# Mutating a minibinder against ribosomal protein L7Ae

The target is ribosomal protein L7Ae from Peptococcus.

Target sequence: MLTNNDSDQKLLTLLGFAQRAKKVISGDANVRAFLKKRQVKLLILADDISNEAKERWQRKANEHQVPTIIAADKKRLGLSIGQSPRAIIGLLDDSFAKAIKECRMDTMKK

Starting binder sequence: SEEEEEEQLVIEYEIMMEFLEYAIYALETGDPDLDPEAMYQGLIGVLEEIENDPEAAKRLKRKTGVSVEDLKRQAELLKARIEAAREVKRRLEQ

The predicted pose of the binder on its target:
Amino acid sequence: MLTNNDSDQKLLTLLGFAQRAKKVISGDANVRAFLKKRQVKLLILADDISNEAKERWQRKANEHQVPTIIAADKKRLGLSIGQSPRAIIGLLDDSFAKAIKECRMDTMKK
Amino acid sequence: SEEEEEEQLVIEYEIMMEFLEYAIYALETGDPDLDPEAMYQGLIGVLEEIENDPEAAKRLKRKTGVSVEDLKRQAELLKARIEAAREVKRRLEQ
């Protein structure tokens, strides 16, 4: 059941679209490798990981000049791409990254 | 539940329509940061999943009035426009 306060639903739906376009990677090792190859356009971190993990990934993303968003939780992120719970998802395409960033900006303008 | 699945599908449909409009915008403006082909791939992938699930396809038609076939036709029109734009670009580069 979707709630009226589910601000993450559009982001999760767009992640599903990105996965079907083969523009998503997930998992610590994969994200690290794709960051080094400069292929990651946006990182999404689950909100239910530790603060230390959030800070560590934000620093690593910043080293590669990649923006980060904290959204949803591990279970919902994994489900959105048809996988088990995921702490981190990388987007490999600017179109999807921009669409996701814009849906977050719209909810934050209030 | 059945009602949750129907509500989810309607929301997904609405986001698909917004995203289709966004892909057309990307193509018309030629924004170098946007990739209409990748957007098309995402749209057609979801539509094919719905098409391969007869219950989802029936729910979509019942709840929105639009068949999965109609939506695929719209996505294919986008693809045709992408291909035409690529042909124009290719000729200008020669």

All structures and binding changes described here are computational predictions, and none has been checked by experiment.

## The first helix and the target's nonpolar patch

The first mutant is Ile15Val. In the starting design, which serves as the initial baseline, Ile15 of the binder's first helix rests against target Lys10, Thr13, Leu14 and Phe17. Predicted affinity increases, and this mutant becomes the baseline. Valine keeps the same partners, while binder Gln8 meets target Gln9, binder Leu43 meets target Phe17, and binder Glu18 loses its salt bridge to target Lys10. The smaller side chain may let the helices settle more snugly.

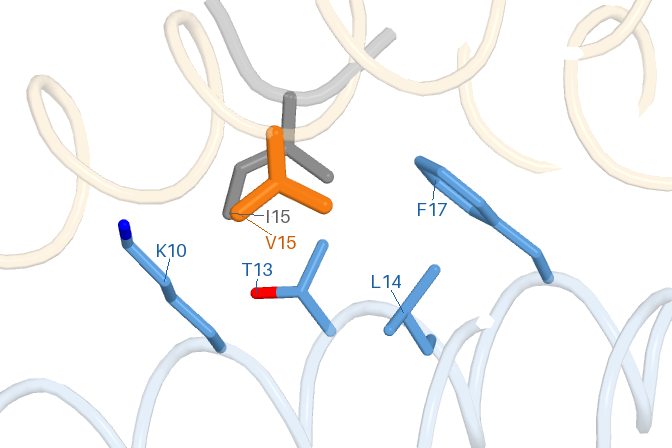
Ile15Val beside target Lys10, Thr13, Leu14 and Phe17, with the old side chain gray, the new one orange and target residues blue. Dashes in these pictures mark polar contacts in a single prediction; the description keeps to bonds found in a majority of the models.

One turn along, Phe19Leu replaces a ring that touches target Leu14, Phe17, Phe96 and Ala99. The mutation is predicted to be tolerated, without a clear gain, and is not carried forward. Leucine reaches only the phenylalanines, and binder Gln8 gains hydrogen bonds to target Gln9 and Thr13. Nonpolar contact with those rings may be enough, or the new bonds may offset the lost packing.

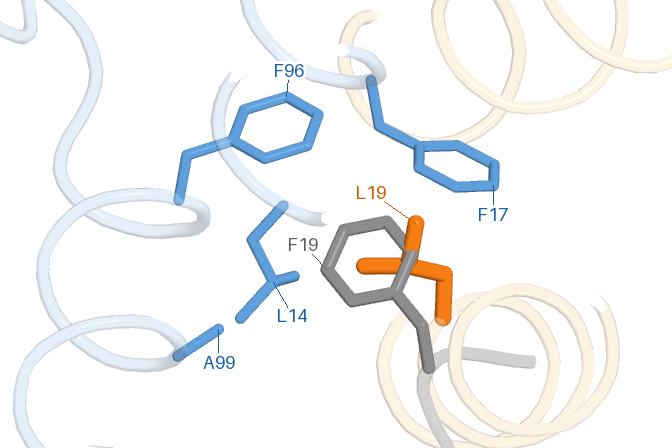
Phe19Leu with target Leu14, Phe17, Phe96 and Ala99.

## The rim, the loop and the surroundings of target Phe17

Tyr22Ile + Asp35Gln + Glu49Gln spans the first helix, the following loop and the second helix. Tyr22 lies against target Lys98 and Ala99, Asp35 sits near the like charge of target Asp93, and Glu49 forms a salt bridge with target Arg20. The predicted effect is negative. Gln35 touches Asp93 and retains a backbone hydrogen bond to target Ser95, but Ile22 has no lasting partner and Gln49 meets Arg20 without a charge to pair. These losses probably outweigh any relief from repulsion.

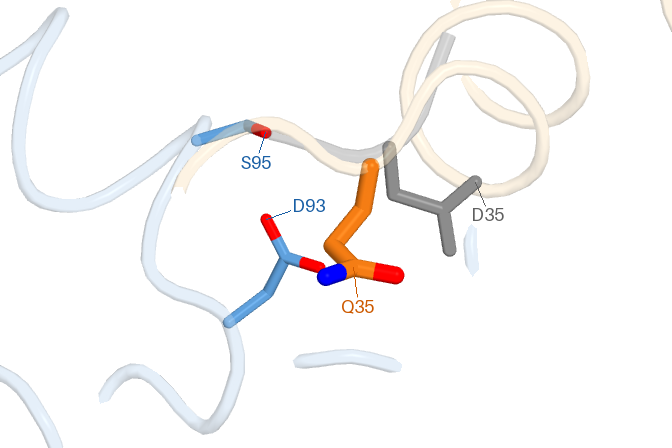
Asp35Gln next to target Asp93 and Ser95.

In the second helix, Leu43Ile moves the branch point of a side chain that touches target Phe17. Predicted affinity is essentially unchanged, so the baseline stays. Isoleucine makes no consistent contact with the target, which suggests that this particular contact with Phe17 contributes little.

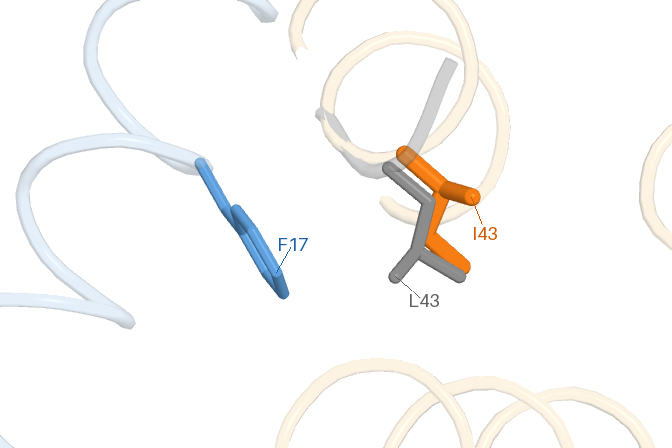
Leu43Ile and target Phe17.

Phe19His + Asp33Tyr + Leu34Ile alters the ring on the target's nonpolar patch and two loop residues, Asp33 near target Asp94 and Leu34 against target Ser95. This mutant is predicted to bind much worse. Both new loop residues only graze the target, and His19 reaches target Phe17 and Phe96. The tolerated leucine has those same partners, so histidine's polarity is a plausible cause, although the loop mutations may share the blame.

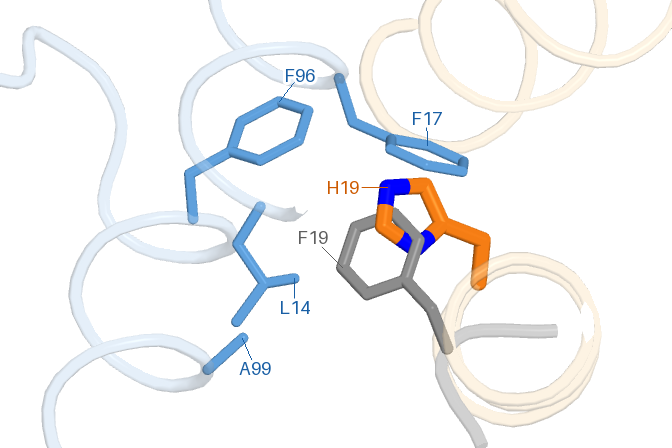
Phe19His among target Leu14, Phe17, Phe96 and Ala99.

Phe19Leu + Gly42Ala + Leu43Phe combines the earlier leucine substitution with changes in the second helix, where Gly42 skims target Phe17, Arg20 and Ala21 and Leu43 touches Phe17. Together they are predicted to destabilize the complex. Leu19 and Ala42 both meet target Phe17 and Phe96, while Phe43 loses contact. Since Phe19Leu alone is tolerated, extra bulk at position 42 or 43 is the likelier problem.

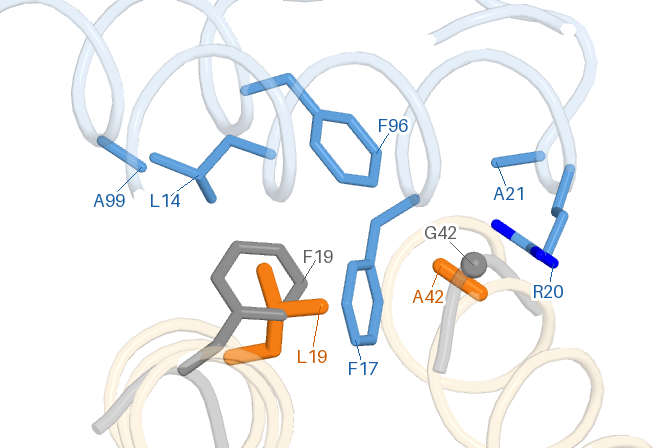
Phe19Leu and Gly42Ala with target Leu14, Phe17, Arg20, Ala21, Phe96 and Ala99.

## Along the flanks of the two helices

Ile11Leu changes the shape of a first-helix residue that leans on target Gln9. Predicted affinity decreases. Leucine still touches Gln9, though binder Gln8 no longer does, and binder Glu18 regains its salt bridge to target Lys10. This exchange of contacts does not clearly explain the result.

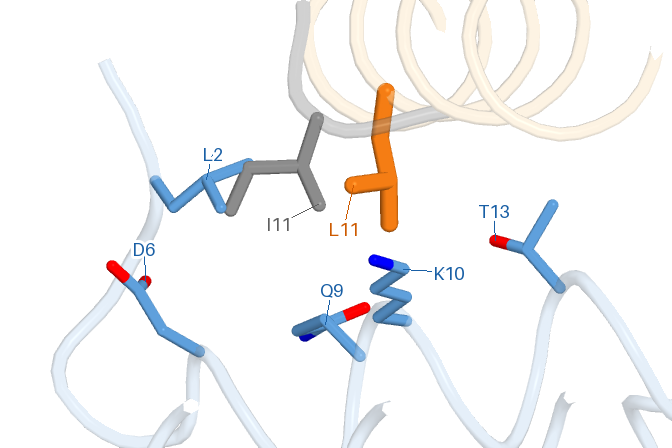
Ile11Leu with target Leu2, Asp6, Gln9, Lys10 and Thr13.

Asn52Ala trims a second-helix residue with no regular partner on the target. The predicted effect is neutral, and the mutation is not kept. Alanine finds no partner either, as expected for a position outside the interface.

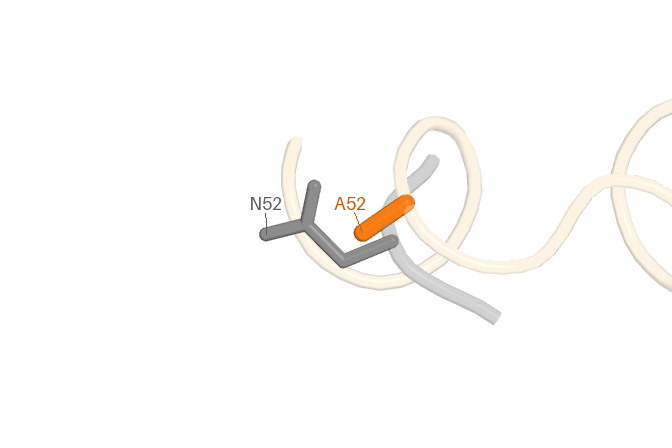
Asn52Ala, with no target residue near enough to be drawn.

Met39Ala shortens a second-helix side chain that lies against target Ser95. It is predicted to be severely damaging. The binder can no longer be placed reliably on the target, so new contacts cannot be described. Methionine's long, flexible side chain may fill space at the interface or brace the binder in a way that a methyl group cannot.

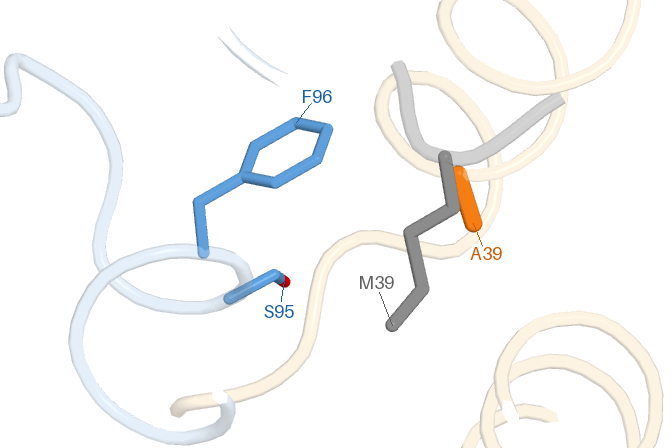
Met39Ala beside target Ser95 and Phe96.

Further along that helix, Gly45Ala adds a methyl group where glycine just brushes target Arg20. The mutant is predicted to bind worse. Binder Ala45 and Val46 now both touch Arg20, and binder Glu18 pairs with target Lys10. These added contacts do not account for the loss, though the methyl group might crowd the arginine.

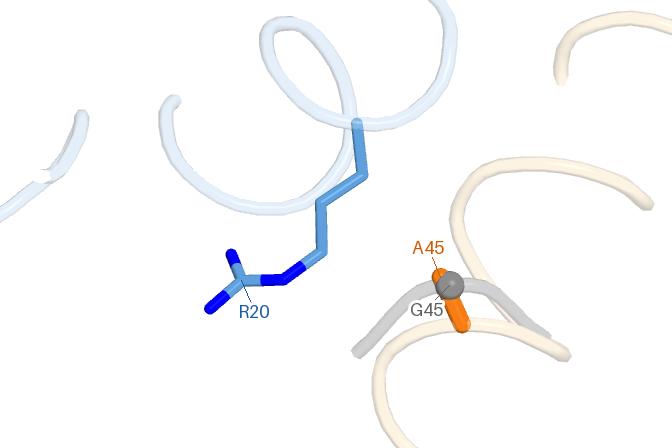
Gly45Ala and target Arg20.

## The first helix and the target's amino-terminal region

Glu7Arg reverses the charge of a residue early in the first helix that has no persistent contact with the target. The mutation is predicted to be advantageous and joins Val15 in the baseline. Arg7 forms a salt bridge with target Asp6. A long, positive side chain probably suits this acidic neighbor better than glutamate does.

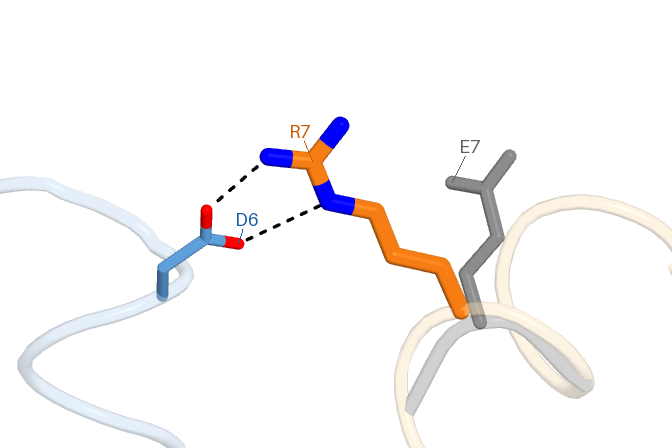
Glu7Arg beside target Asp6.

Arg7Ile + Val15Asp + Gln41Tyr replaces that arginine, the valine seated among target Lys10, Thr13, Leu14 and Phe17, and a second-helix glutamine touching target Ala21. The predicted effect is strongly negative, and no dependable bound arrangement emerges. Burying aspartate against nonpolar groups is probably costly, because its charge must give up water, but the other mutations may also contribute.

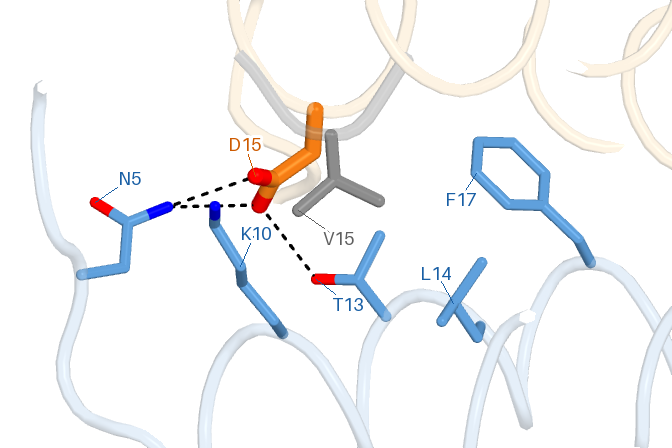
Val15Asp with target Asn5, Lys10, Thr13, Leu14 and Phe17.

Ile11Leu is now made in the Arg7 baseline, where Ile11 touches target Asp6, Gln9 and Lys10. It is predicted to destabilize the complex. Leucine retains only Gln9, and although binder Gln8 gains a hydrogen bond to that residue, Arg7 loses its salt bridge. Isoleucine's shape appears to fit these surroundings better.

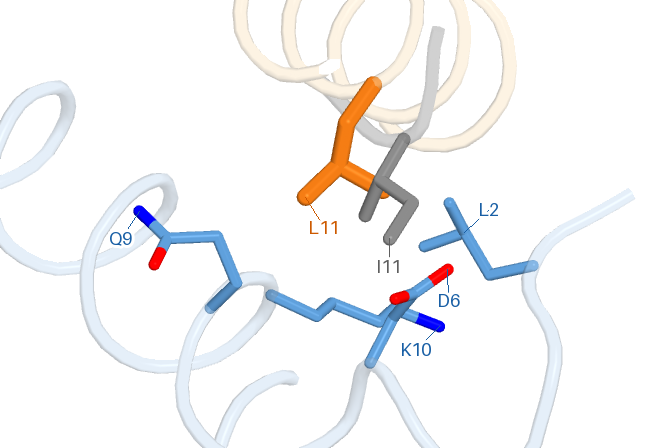
Ile11Leu near target Leu2, Asp6, Gln9 and Lys10.

## The second helix and target Phe17 to Ala21

Gln41Val + Leu43Asn + Glu49Asp changes residues that meet target Ala21, Phe17 and Arg20, respectively. Predicted affinity decreases sharply. Val41 still touches Ala21, Asn43 hardly reaches Phe17, and the shorter Asp49 keeps the salt bridge but no longer lies along Arg20. Leu43Ile loses the Phe17 contact without a predicted penalty, so any harm from asparagine more likely comes from its polarity or its effect on the helix. No single mutation can be held responsible.

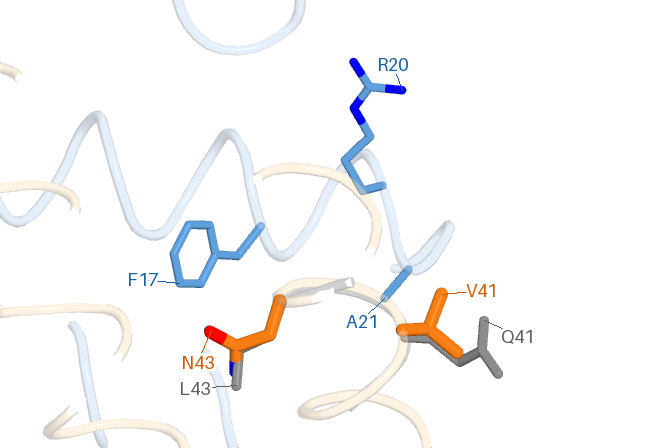
Gln41Val and Leu43Asn with target Phe17, Arg20 and Ala21.

## Polar contacts around the nonpolar patch

In Glu12Arg + Met16Gly + Asp33Asn, the original Glu12 hydrogen-bonds to target Gln9 and touches target Thr13, Met16 rests on target Phe17, and Asp33 lies near target Asp94. The combination is predicted to be highly damaging and leaves the binder's placement uncertain. Glycine removes a nonpolar side chain and tends to loosen helices, which makes Met16Gly a reasonable suspect, though its effect is not isolated.

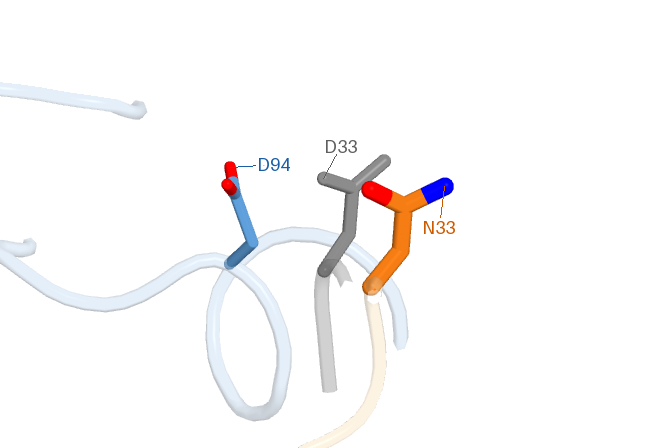
Asp33Asn near target Asp94, with the mutant superimposed on the baseline's pose.

Glu12Asp shortens the same first-helix partner of target Gln9 and Thr13 while preserving its charge. The predicted effect is negative. Asp12 hydrogen-bonds to Thr13 instead of Gln9, and binder Ile11 loses target Asp6. Binder Gln8 also bonds to Thr13 and binder Glu18 pairs with target Lys10, but these gains apparently do not make up for the shorter reach.

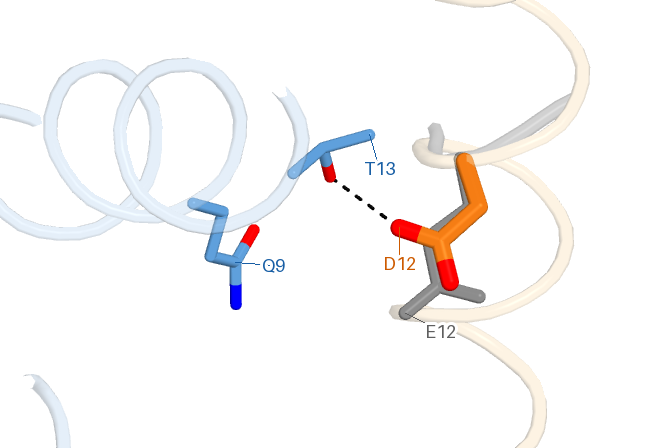
Glu12Asp with target Gln9 and Thr13.

Arg7Phe puts an aromatic ring in place of the arginine paired with target Asp6. This mutant is predicted to bind far worse. The ring only skims target Asn5 and Asp6, and binder Ile11 also loses Asp6. A large nonpolar group probably has little to offer this polar stretch.

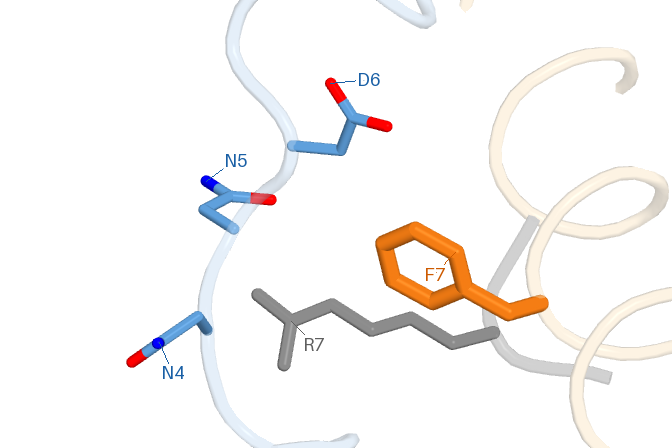
Arg7Phe beside target Asn4, Asn5 and Asp6.

Ile11Leu + Phe19Leu + Tyr22Arg runs along the first helix. Ile11 touches target Asp6, Gln9 and Lys10, Phe19 covers the nonpolar patch, and Tyr22 lies against target Lys98 and Ala99. The set is predicted to stabilize the complex, and all three mutations enter the baseline.

Arg22 keeps the contact with target Ala99 and adds a salt bridge to target Glu102. Leu11 now meets target Gln9, Lys10 and Thr13, and Leu19 meets target Phe17 and Phe96. Binder Gln8 hydrogen-bonds to Gln9 and Thr13, binder Glu12 shifts from Thr13 to Phe17, and binder Arg7 loses its salt bridge. The new charge pair is an attractive explanation, since neither leucine helps alone, but Tyr22Arg is never tested by itself and the mutations may depend on one another.

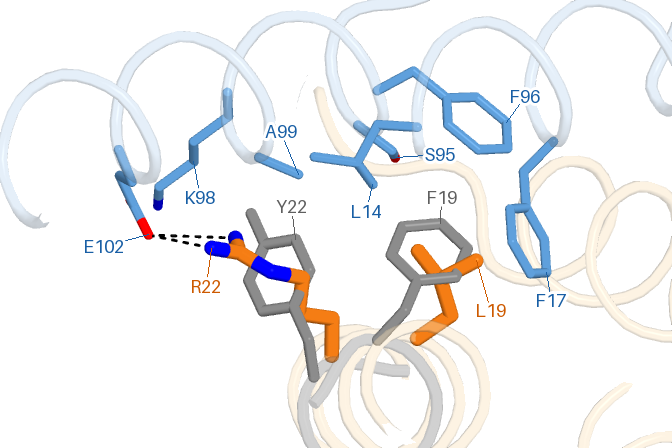
Phe19Leu and Tyr22Arg with target Leu14, Phe17, Phe96, Lys98, Ala99 and Glu102.

Gln8Arg + Arg22Ser + Glu49Asn replaces the glutamine bonded to target Gln9 and Thr13 and the residues that form salt bridges with target Glu102 and Arg20. Predicted affinity decreases. Arg8 and Ser22 find no stable partners, and Asn49 only grazes Arg20. Losing matched polar interactions at separate edges of the interface probably explains the decline, though their shares cannot be separated.

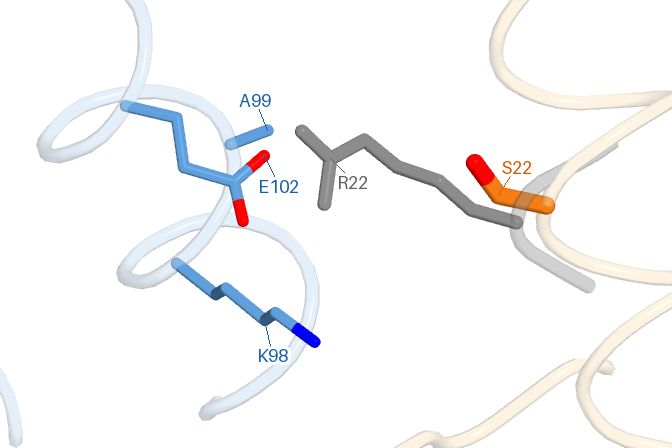
Arg22Ser with target Lys98, Ala99 and Glu102.

## The interface as a whole

The best design carries Glu7Arg + Ile11Leu + Ile15Val + Phe19Leu + Tyr22Arg. It is predicted to bind far better than the starting design, and its interface is modelled with confidence.

Final binder sequence: SEEEEERQLVLEYEVMMELLERAIYALETGDPDLDPEAMYQGLIGVLEEIENDPEAAKRLKRKTGVSVEDLKRQAELLKARIEAAREVKRRLEQ

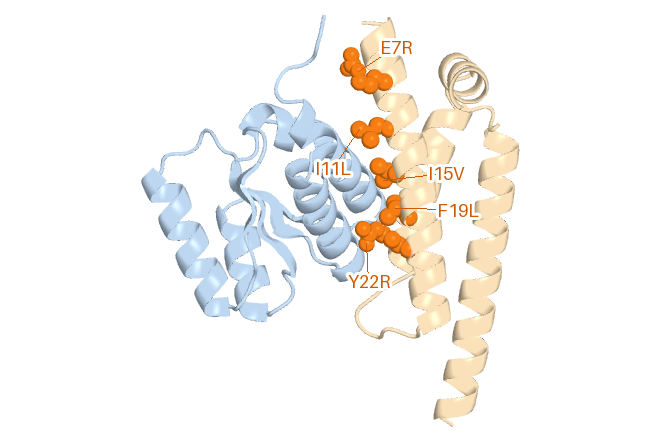
The final complex, with the target pale blue, the binder pale orange and side chains that differ from the start shown as orange spheres.

The predictions favor a nonpolar center over target Leu14, Phe17 and Phe96. The binder supplies it with a compact valine at position 15, methionine at 16 and leucine or phenylalanine at 19, supported by leucine or isoleucine at 43. In the second helix, they favor keeping the long Met39 beside target Ser95 and the small Gly45 beside target Arg20, and more tentatively Gly42.

Around this center, the predictions favor complementary polar side chains with enough reach: binder Arg22 for target Glu102, binder Glu49 for target Arg20, binder Gln8 for target Gln9 and Thr13, and glutamate over aspartate at 12. Arginine is the preferred residue among those tried at 7, although its salt bridge to target Asp6 is absent from the final model. Leucine at 11 appears in an improved design only alongside Leu19 and Arg22, and otherwise isoleucine fares better.

The changes to avoid, on these predictions, are a nonpolar ring at 7, truncation of Met39 and added bulk at 45. Combined mutants also argue, less directly, against polar or charged groups in the nonpolar center, glycine at 16, and the removal of salt bridges at the rim.